Engineer: The target is a DNA repair REX1-B-domain-containing protein from Mucorales: MSNPVLKKLQQLQRAQETRIALYQEFEEAYQDYLKEKCPEEQYSSICKIVTEGFQEVSWEIQAIESDFRDTDRADLAQLVRRLQLAEKEKLNDASTVRIQIYTIESKKGDMDYDATVEEAKQKLQHTMAEIQEAWDDIRQEMAEQAYEE

The starting nanobody, numbered sequentially along its chain, is: QVQLVESGGGLVQAGGSLRLSCAASGRPSSLPSVGWFRQAPGKEREIVGAITLPKDSTYYADSVRGRVTISRDYAQNTVYLQMNSLKPEDTAVYYCAADAFGLRPFSTDPEDYDYWGQGTQVTVSS

In silico complex, binder last:
């Protein structure tokens, strides 16, 4: 109870851990469906659960961003916003990788093989590095708040 | 910043055919799930059909089943709606919509789609 900023940052960290777990659940379901290890109805049900989880996490993180803005910590609100924009870009980048792999493996386009997939993977890795940088800044703030207690 | 542009609408006689196109541009450059919707005057927007990865699975509403086909051209980033045996009740504004992240495959709910085109009018005369 001694540091409300630290508590909000810890809440943010737990929300991020949930988002990572949800992405892992989606990736597993996607691969299972591709390999015909689960029926379409089951895949659709899992996707619905994962999507609802993503929405709940997004709402929670938006509330944290608002709270920082309302308590004159616009710097932390901007950091949370930077994280959210990068996470949205990651979702797009990951989708691009999946589409490029699907397109090449099913021979549905006139794409160069490895170069196209490699470009998409490199973009995803760049976005993940941006997310890591935002989290490095968040963890530095958490350490500063914990030390100042 | 995905922009979706529909084309191919127009006036056609009953029993005729039309092919609608949905071209995507901007970022994201991928469209894992694309739905076609329509809205007739005084009615709610309703699904016509959809195509979704990973298997390009298609879904068609009962009202159009057997008369429409959705296909995709990955090289041109375009999705097509081929409509045959058109009826006056098919008269509507037709929209394409995208679930750009592929998180809601097979959805018939317009609220599950992130990006929308501006629509193209299809009018079927008797």
């Amino acid at each position: 109870m001694s540091n409300p900023v630290l508590k909000k940052l810890q809440q943010l960290q737990r929300a991020q851990e949930t988002r990572i777990a949800l992405y892992q659940e989606f990736e597993e379901a996607y691969q299972d469906y591709l390999k015909e290890k689960c029926p379409e109805e089951q895949y659709s049900s899992i996707c619905k659960i994962v999507t609802e989880g993503f929405q709940e996490v997004s709402w929670e993180i938006q509330a944290i961003e608002s709270d920082f803005r309302d308590t004159d910590r616009a710097d932390l609100a901007q950091l949370v916003r930077r994280l959210q924009l990068a996470e949205k870009e990651k979702l797009n980048d990951a989708s691009t990788v999946r589409i490029q792999i699907y397109t090449i493996e099913s021979k549905k386009g006139d794409m160069d093989y490895d170069a196209t997939v490699e470009e998409a993977k490199q973009k995803l890795q760049h976005t993940m590095a941006e997310i890591q940088e935002a989290w490095d800044d968040i963890r530095q703030e958490m350490a500063e708040q914990a030390y100042e207690e | 910043q995905v922009q979706l542009v529909e084309s191919g609408g127009g006036l056609v006689q009953a029993g005729g055919s039309l092919r609608l196109s949905c071209a995507a541009s901007g970022r994201p450059s991928s469209l894992p799930s694309v739905g076609w919707f329509r809205q007739a005057p005084g009615k709610e927007r309703e699904i016509v059909g959809a195509i979704t990865l990973p298997k390009d699975s298609t879904y068609y509403a009962d009202s159009v089943r057997g008369r429409v086909t959705i296909s995709r051209d990955y090289a041109q980033n375009t999705v097509y709606l081929q409509m045959n045996s058109l009826k006056p009740e098919d008269t509507a504004v037709y929209y394409c919509a995208a679930d750009a992240f592929g998180l809601r495959p097979f959805s018939t709910d317009p609220e599950d789609y992130d990006y929308w085109g501006q629509g193209t009018q299809v009018t079927v005369s008797s």

Analyst: Nothing here comes from an assay; all structures and effects on binding are a model's predictions.

Engineer: Which direction does binding move with leucine in place of the binder's Phe101, in CDR3?

Analyst: Upward, by prediction, so this mutant becomes the reference. Leucine packs against the target's Leu91 and Asn92 just as phenylalanine does, suggesting the ring is unnecessary. Elsewhere, the binder's Arg27 no longer sits near the target's Lys123, which may ease a repulsion.

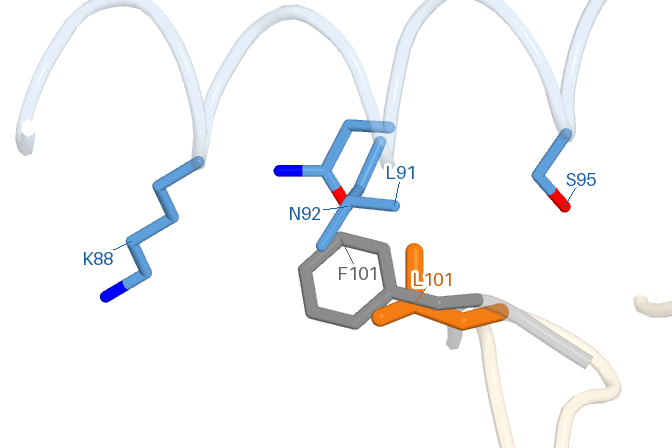
Leucine in place of Phe101 beside target Leu91 and Asn92, with the old side chain gray, the new one orange and the target blue. In every panel, a dashed line is a polar contact in that particular model; the text follows the consensus of the predictions, so the two can differ.

Engineer: True or false: glutamine in place of Leu101 makes the binder weaker.

Analyst: False; predicted binding barely shifts, and leucine stays. Glutamine still rests on the target's Leu91 and trades packing on Asn92 for a hydrogen bond, apparently an even exchange.

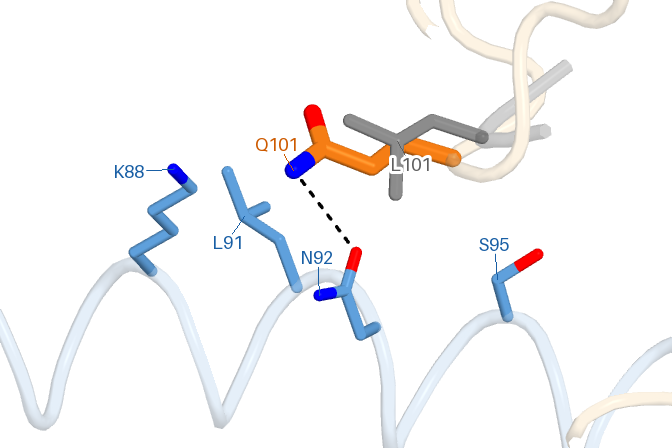
Glutamine in place of Leu101, with target Leu91 and Asn92.

Engineer: Suppose the reference acquires leucine in place of Pro54 and tyrosine in place of Ser57, both in CDR2. Where would binding go?

Analyst: Sharply downward, the model predicts, so both are dropped. Pro54 nestles against the target's Tyr30, Tyr33, Leu34 and Tyr43, with a backbone hydrogen bond to Tyr102, while Ser57 hydrogen-bonds to Tyr33. The mutant cannot be placed reliably, and either substitution could be responsible.

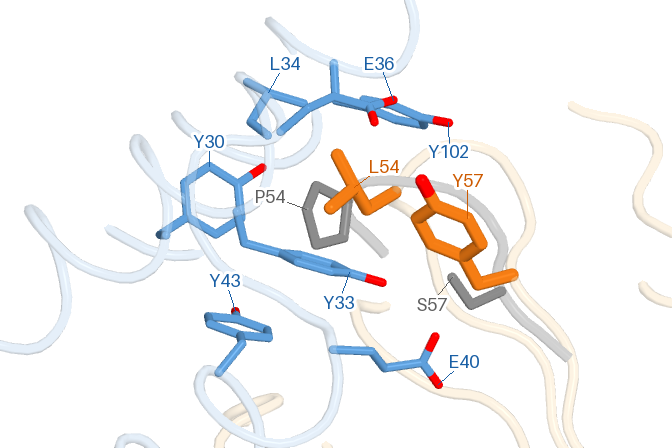
Leucine for Pro54 and tyrosine for Ser57, laid onto the reference pose near target Tyr30, Tyr33 and Leu34.

Engineer: Does leucine in place of Asp56, also in CDR2, give the target a stronger partner than the reference?

Analyst: No, a far weaker one in the prediction, with no dependable binding arrangement. Aspartate stays. It only grazes the target's Tyr102, so its contacts don't explain the loss.

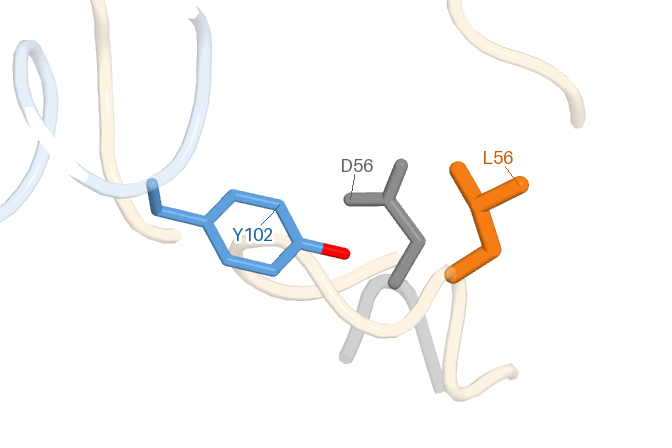
Leucine in place of Asp56, laid onto the reference pose beside target Tyr102.

Engineer: Does phenylalanine in place of Leu103, in CDR3, undermine what the reference already does well?

Analyst: Yes, predicted binding falls, and we keep leucine. The ring preserves the packing on the target's Phe26 and Phe54 and the backbone hydrogen bond to Thr51, and even reaches Leu91. Despite the extra contact, a broad, rigid side chain may fit this hydrophobic patch less comfortably.

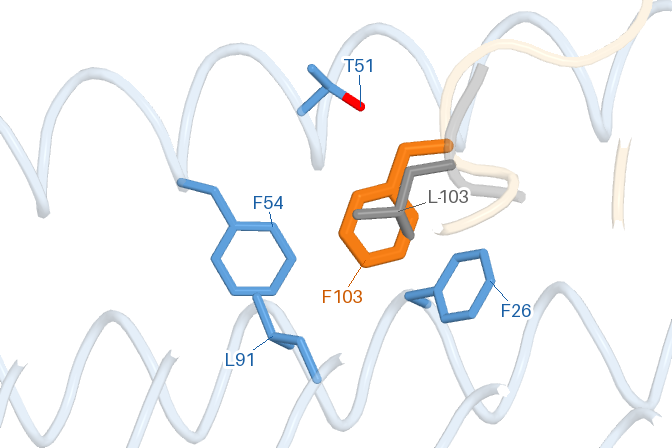
Phenylalanine in place of Leu103, with target Phe26, Phe54 and Leu91.

Engineer: Which way does binding move with proline in place of Asp56?

Analyst: Far downward, as modelled, so the reference stands. Aspartate's light touch on the target's Tyr102 gives way to an uncertain placement of the whole binder. Since leucine also fares badly, aspartate may help shape the loop or keep this spot polar.

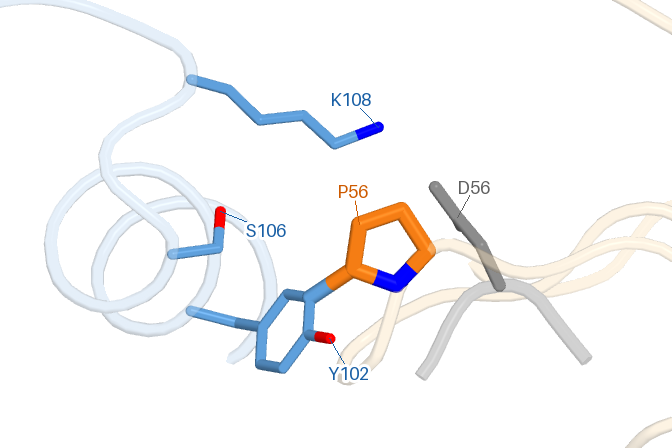
Proline in place of Asp56, near target Tyr102 and Lys108.

Engineer: True or false: leucine in place of Asp56, together with isoleucine in place of CDR3's Pro105, weakens the binder.

Analyst: True, it is predicted to be much weaker, and neither is kept. Pro105 lies against the target's Tyr43 and Cys47, whereas the mutant has no trustworthy docked position. Leucine at 56 is that damaging alone, so this says little about isoleucine.

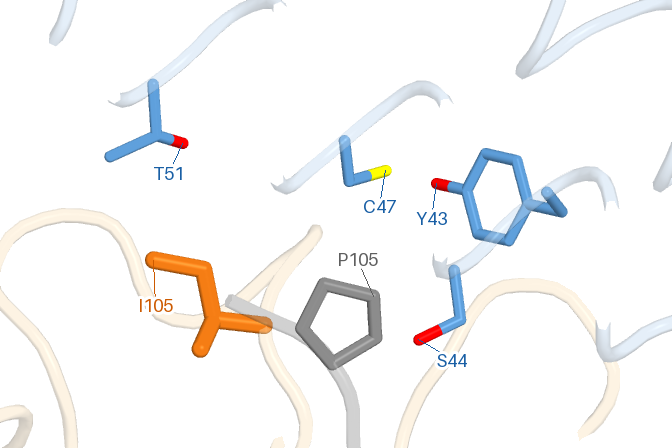
Isoleucine in place of Pro105, laid onto the reference pose by target Tyr43 and Cys47.

Engineer: If the reference acquires threonine in place of Pro54, which direction would binding move?

Analyst: Steeply downward, most likely, so proline remains. The model no longer settles on a complex. Threonine probably reproduces neither proline's fit against the target's tyrosines and Leu34 nor its restraint on the loop backbone.

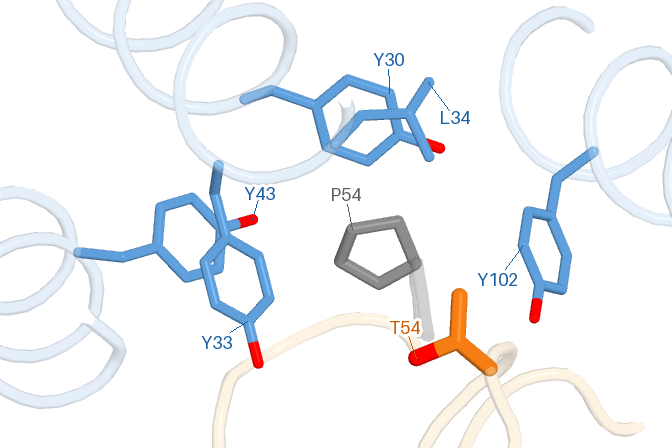
Threonine in place of Pro54, laid onto the reference pose among target Tyr30, Tyr33, Leu34 and Tyr43.

Engineer: Would methionine in place of Lys55, in CDR2, give the target a stronger partner?

Analyst: No, the expected partner is far weaker, and lysine stays. Lysine lies along the target's Tyr33 and Leu34 and hydrogen-bonds to Tyr33's backbone; with methionine, no convincing complex emerges. Methionine offers similar reach without the charged, hydrogen-bonding tip, which may matter near the target's acidic Glu36.

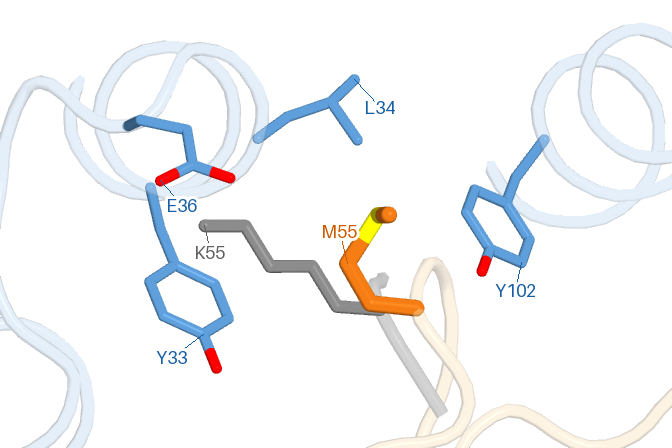
Methionine in place of Lys55, laid onto the reference pose near target Tyr33, Leu34 and Glu36.

Engineer: Does asparagine in place of Pro54 undermine the reference?

Analyst: Yes, severely, according to the prediction, so it is discarded. Proline's seat among the target's tyrosines gives way to an unresolved placement. With both threonine and asparagine faring badly, I infer that this site prefers a compact, nonpolar ring.

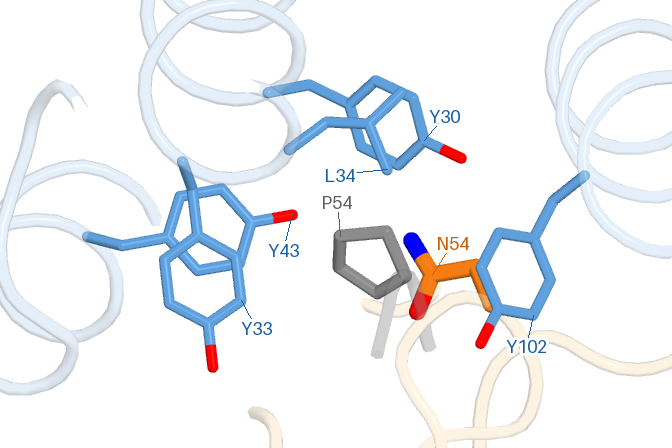
Asparagine in place of Pro54, laid onto the reference pose among target Tyr30, Tyr33, Leu34 and Tyr43.

Engineer: Which direction does binding move with methionine in place of Leu103?

Analyst: Upward in the model, making this the new reference. Methionine retains the contacts with the target's Phe26 and Phe54 and the backbone bond to Thr51. Its flexible chain may adapt to those rings better than leucine or phenylalanine does. The binder's Arg27 also gains a salt bridge with the target's Glu89, though it again approaches the like-charged Lys123.

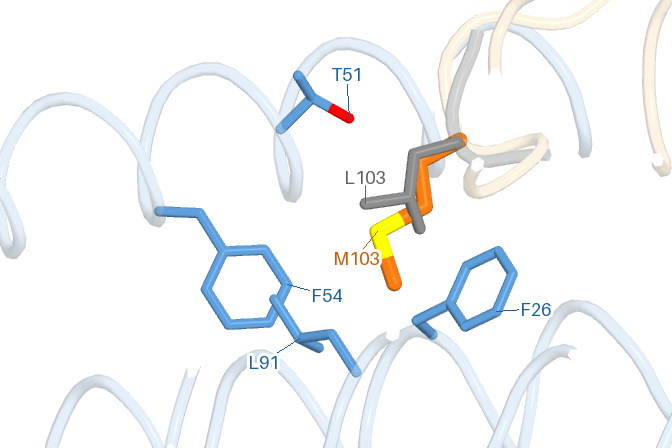
Methionine in place of Leu103, with target Phe26, Thr51 and Phe54.

Engineer: True or false: threonine in place of Pro28, in CDR1, makes the binder weaker.

Analyst: False, it is predicted to be stronger, and the mutant takes over as the reference. Proline brushes the target's Thr96, threonine brushes Gln100, and the binder's Pro54 loses its packing on the target's Tyr43. These contacts don't account for the gain.

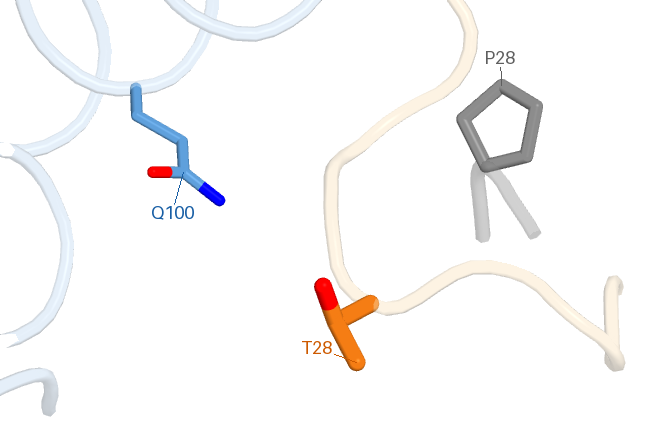
Threonine in place of Pro28 near target Gln100, with the old binder laid onto the new pose.

Engineer: Suppose the reference takes valine in place of Thr28 and isoleucine in place of Pro105. Where would binding go?

Analyst: A long way down, by prediction, so neither carries forward. Thr28 hardly meets the target's Gln100, while Pro105 packs against its Tyr43 and Cys47; the mutant's position is too uncertain to read. Losing proline is a plausible cause, but neither substitution is tested alone.

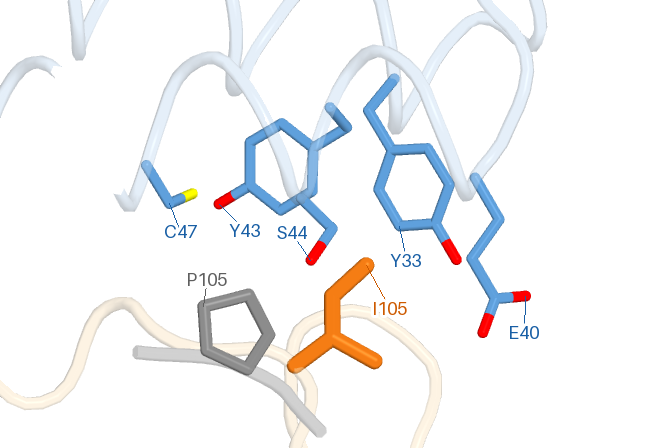
Isoleucine in place of Pro105, near target Tyr43, Ser44 and Cys47.

Engineer: Does arginine in place of Ala100, in CDR3, give the target a stronger partner?

Analyst: No, a weaker one as computed, and alanine stays. Alanine's backbone hydrogen bond to the target's Ser95 is replaced by arginine packing on Leu91, and the binder shifts. New contacts appear, including a hydrogen bond from its Tyr59 to the target's Glu40. But its Pro32 leaves the target's Ile99, and its Lys55 loses both Leu34 and the bond to Tyr33. The long side chain seems to push the binder out of register.

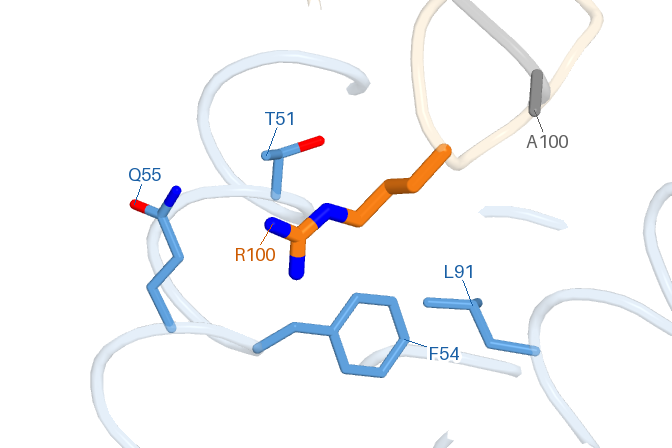
Arginine in place of Ala100 near target Gln55 and Leu91, with the old binder laid onto the new pose.

Engineer: Do isoleucine in place of CDR1's Ser29 and arginine in place of Lys55 undermine the reference?

Analyst: No, they are predicted to build on it, and both enter the reference. Where serine skims the target's Thr96, Ile99 and Gln100, isoleucine packs against them, although the binder's Leu53 loses contact with Ile99. Arginine keeps lysine's positive charge, its packing on the target's Tyr33 and Leu34, and the hydrogen bonds to Tyr33 and Tyr102, while adding packing on Glu36. Either substitution, or both, could supply the gain.

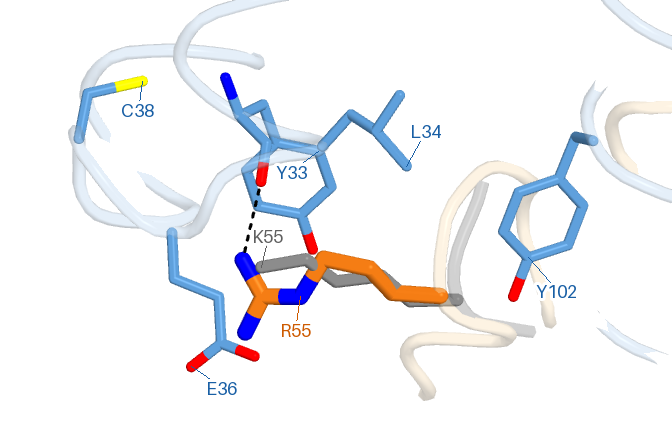
Arginine in place of Lys55, with target Tyr33, Leu34, Glu36 and Tyr102.

Engineer: In this reference, which way does binding move with arginine in place of Ala100?

Analyst: Far downward, the model says, so it is left out. Alanine just touches the target's Ser95; arginine reaches Leu91 and again displaces the binder. Its Ser30 and Leu53 gain contact with the target's Ile99, but its Ile29 and Pro32 lose theirs, and its Arg55 comes off the target's Leu34. This again suggests too much bulk at 100.

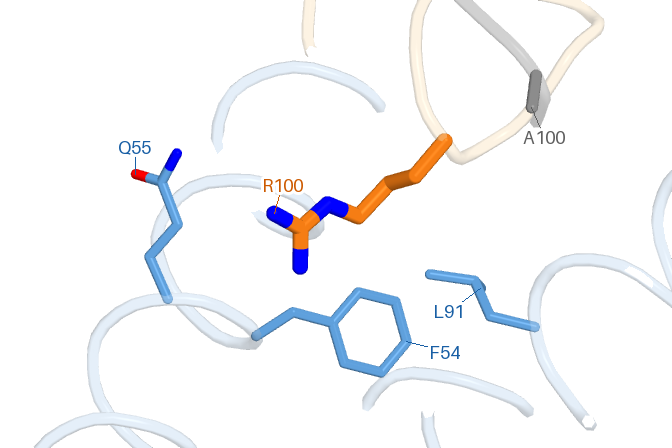
Arginine in place of Ala100 near target Phe54 and Leu91, with the old binder laid onto the new pose.

Engineer: Which design comes out best overall?

Analyst: The one carrying Thr28, Ile29, Arg55, Leu101 and Met103. It is predicted to bind far better than the start, with a confidently modelled interface: QVQLVESGGGLVQAGGSLRLSCAASGRTISLPSVGWFRQAPGKEREIVGAITLPRDSTYYADSVRGRVTISRDYAQNTVYLQMNSLKPEDTAVYYCAADALGMRPFSTDPEDYDYWGQGTQVTVSS

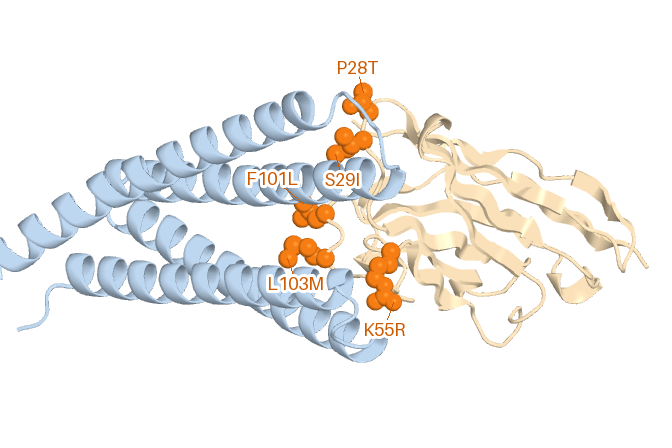
The final complex, with the target pale blue, the binder pale orange and side chains that differ from the start as orange spheres.

Engineer: What does this target want from a binder?

Analyst: The predictions favor close packing on its helices from all three loops. In CDR3, they favor flexible methionine at 103 against the target's Phe26 and Phe54, leucine or glutamine at 101 against Leu91 and Asn92, and small alanine at 100. Pro105, against the target's Tyr43 and Cys47, is prudent to keep, though never changed alone.

In CDR2, they favor proline at 54 among the target's Tyr30, Tyr33, Leu34 and Tyr102, a long, positive side chain at 55 that can hydrogen-bond to Tyr33's backbone, and aspartate at 56 despite its sparse contact. In CDR1, they favor threonine at 28, while Ile29 and Pro32 cover the target's Ile99; isoleucine's apparent benefit cannot be separated from Arg55's.

They disfavor phenylalanine at binder positions 101 and 103, arginine at 100, methionine at 55, and every replacement tried for Pro54 or Asp56.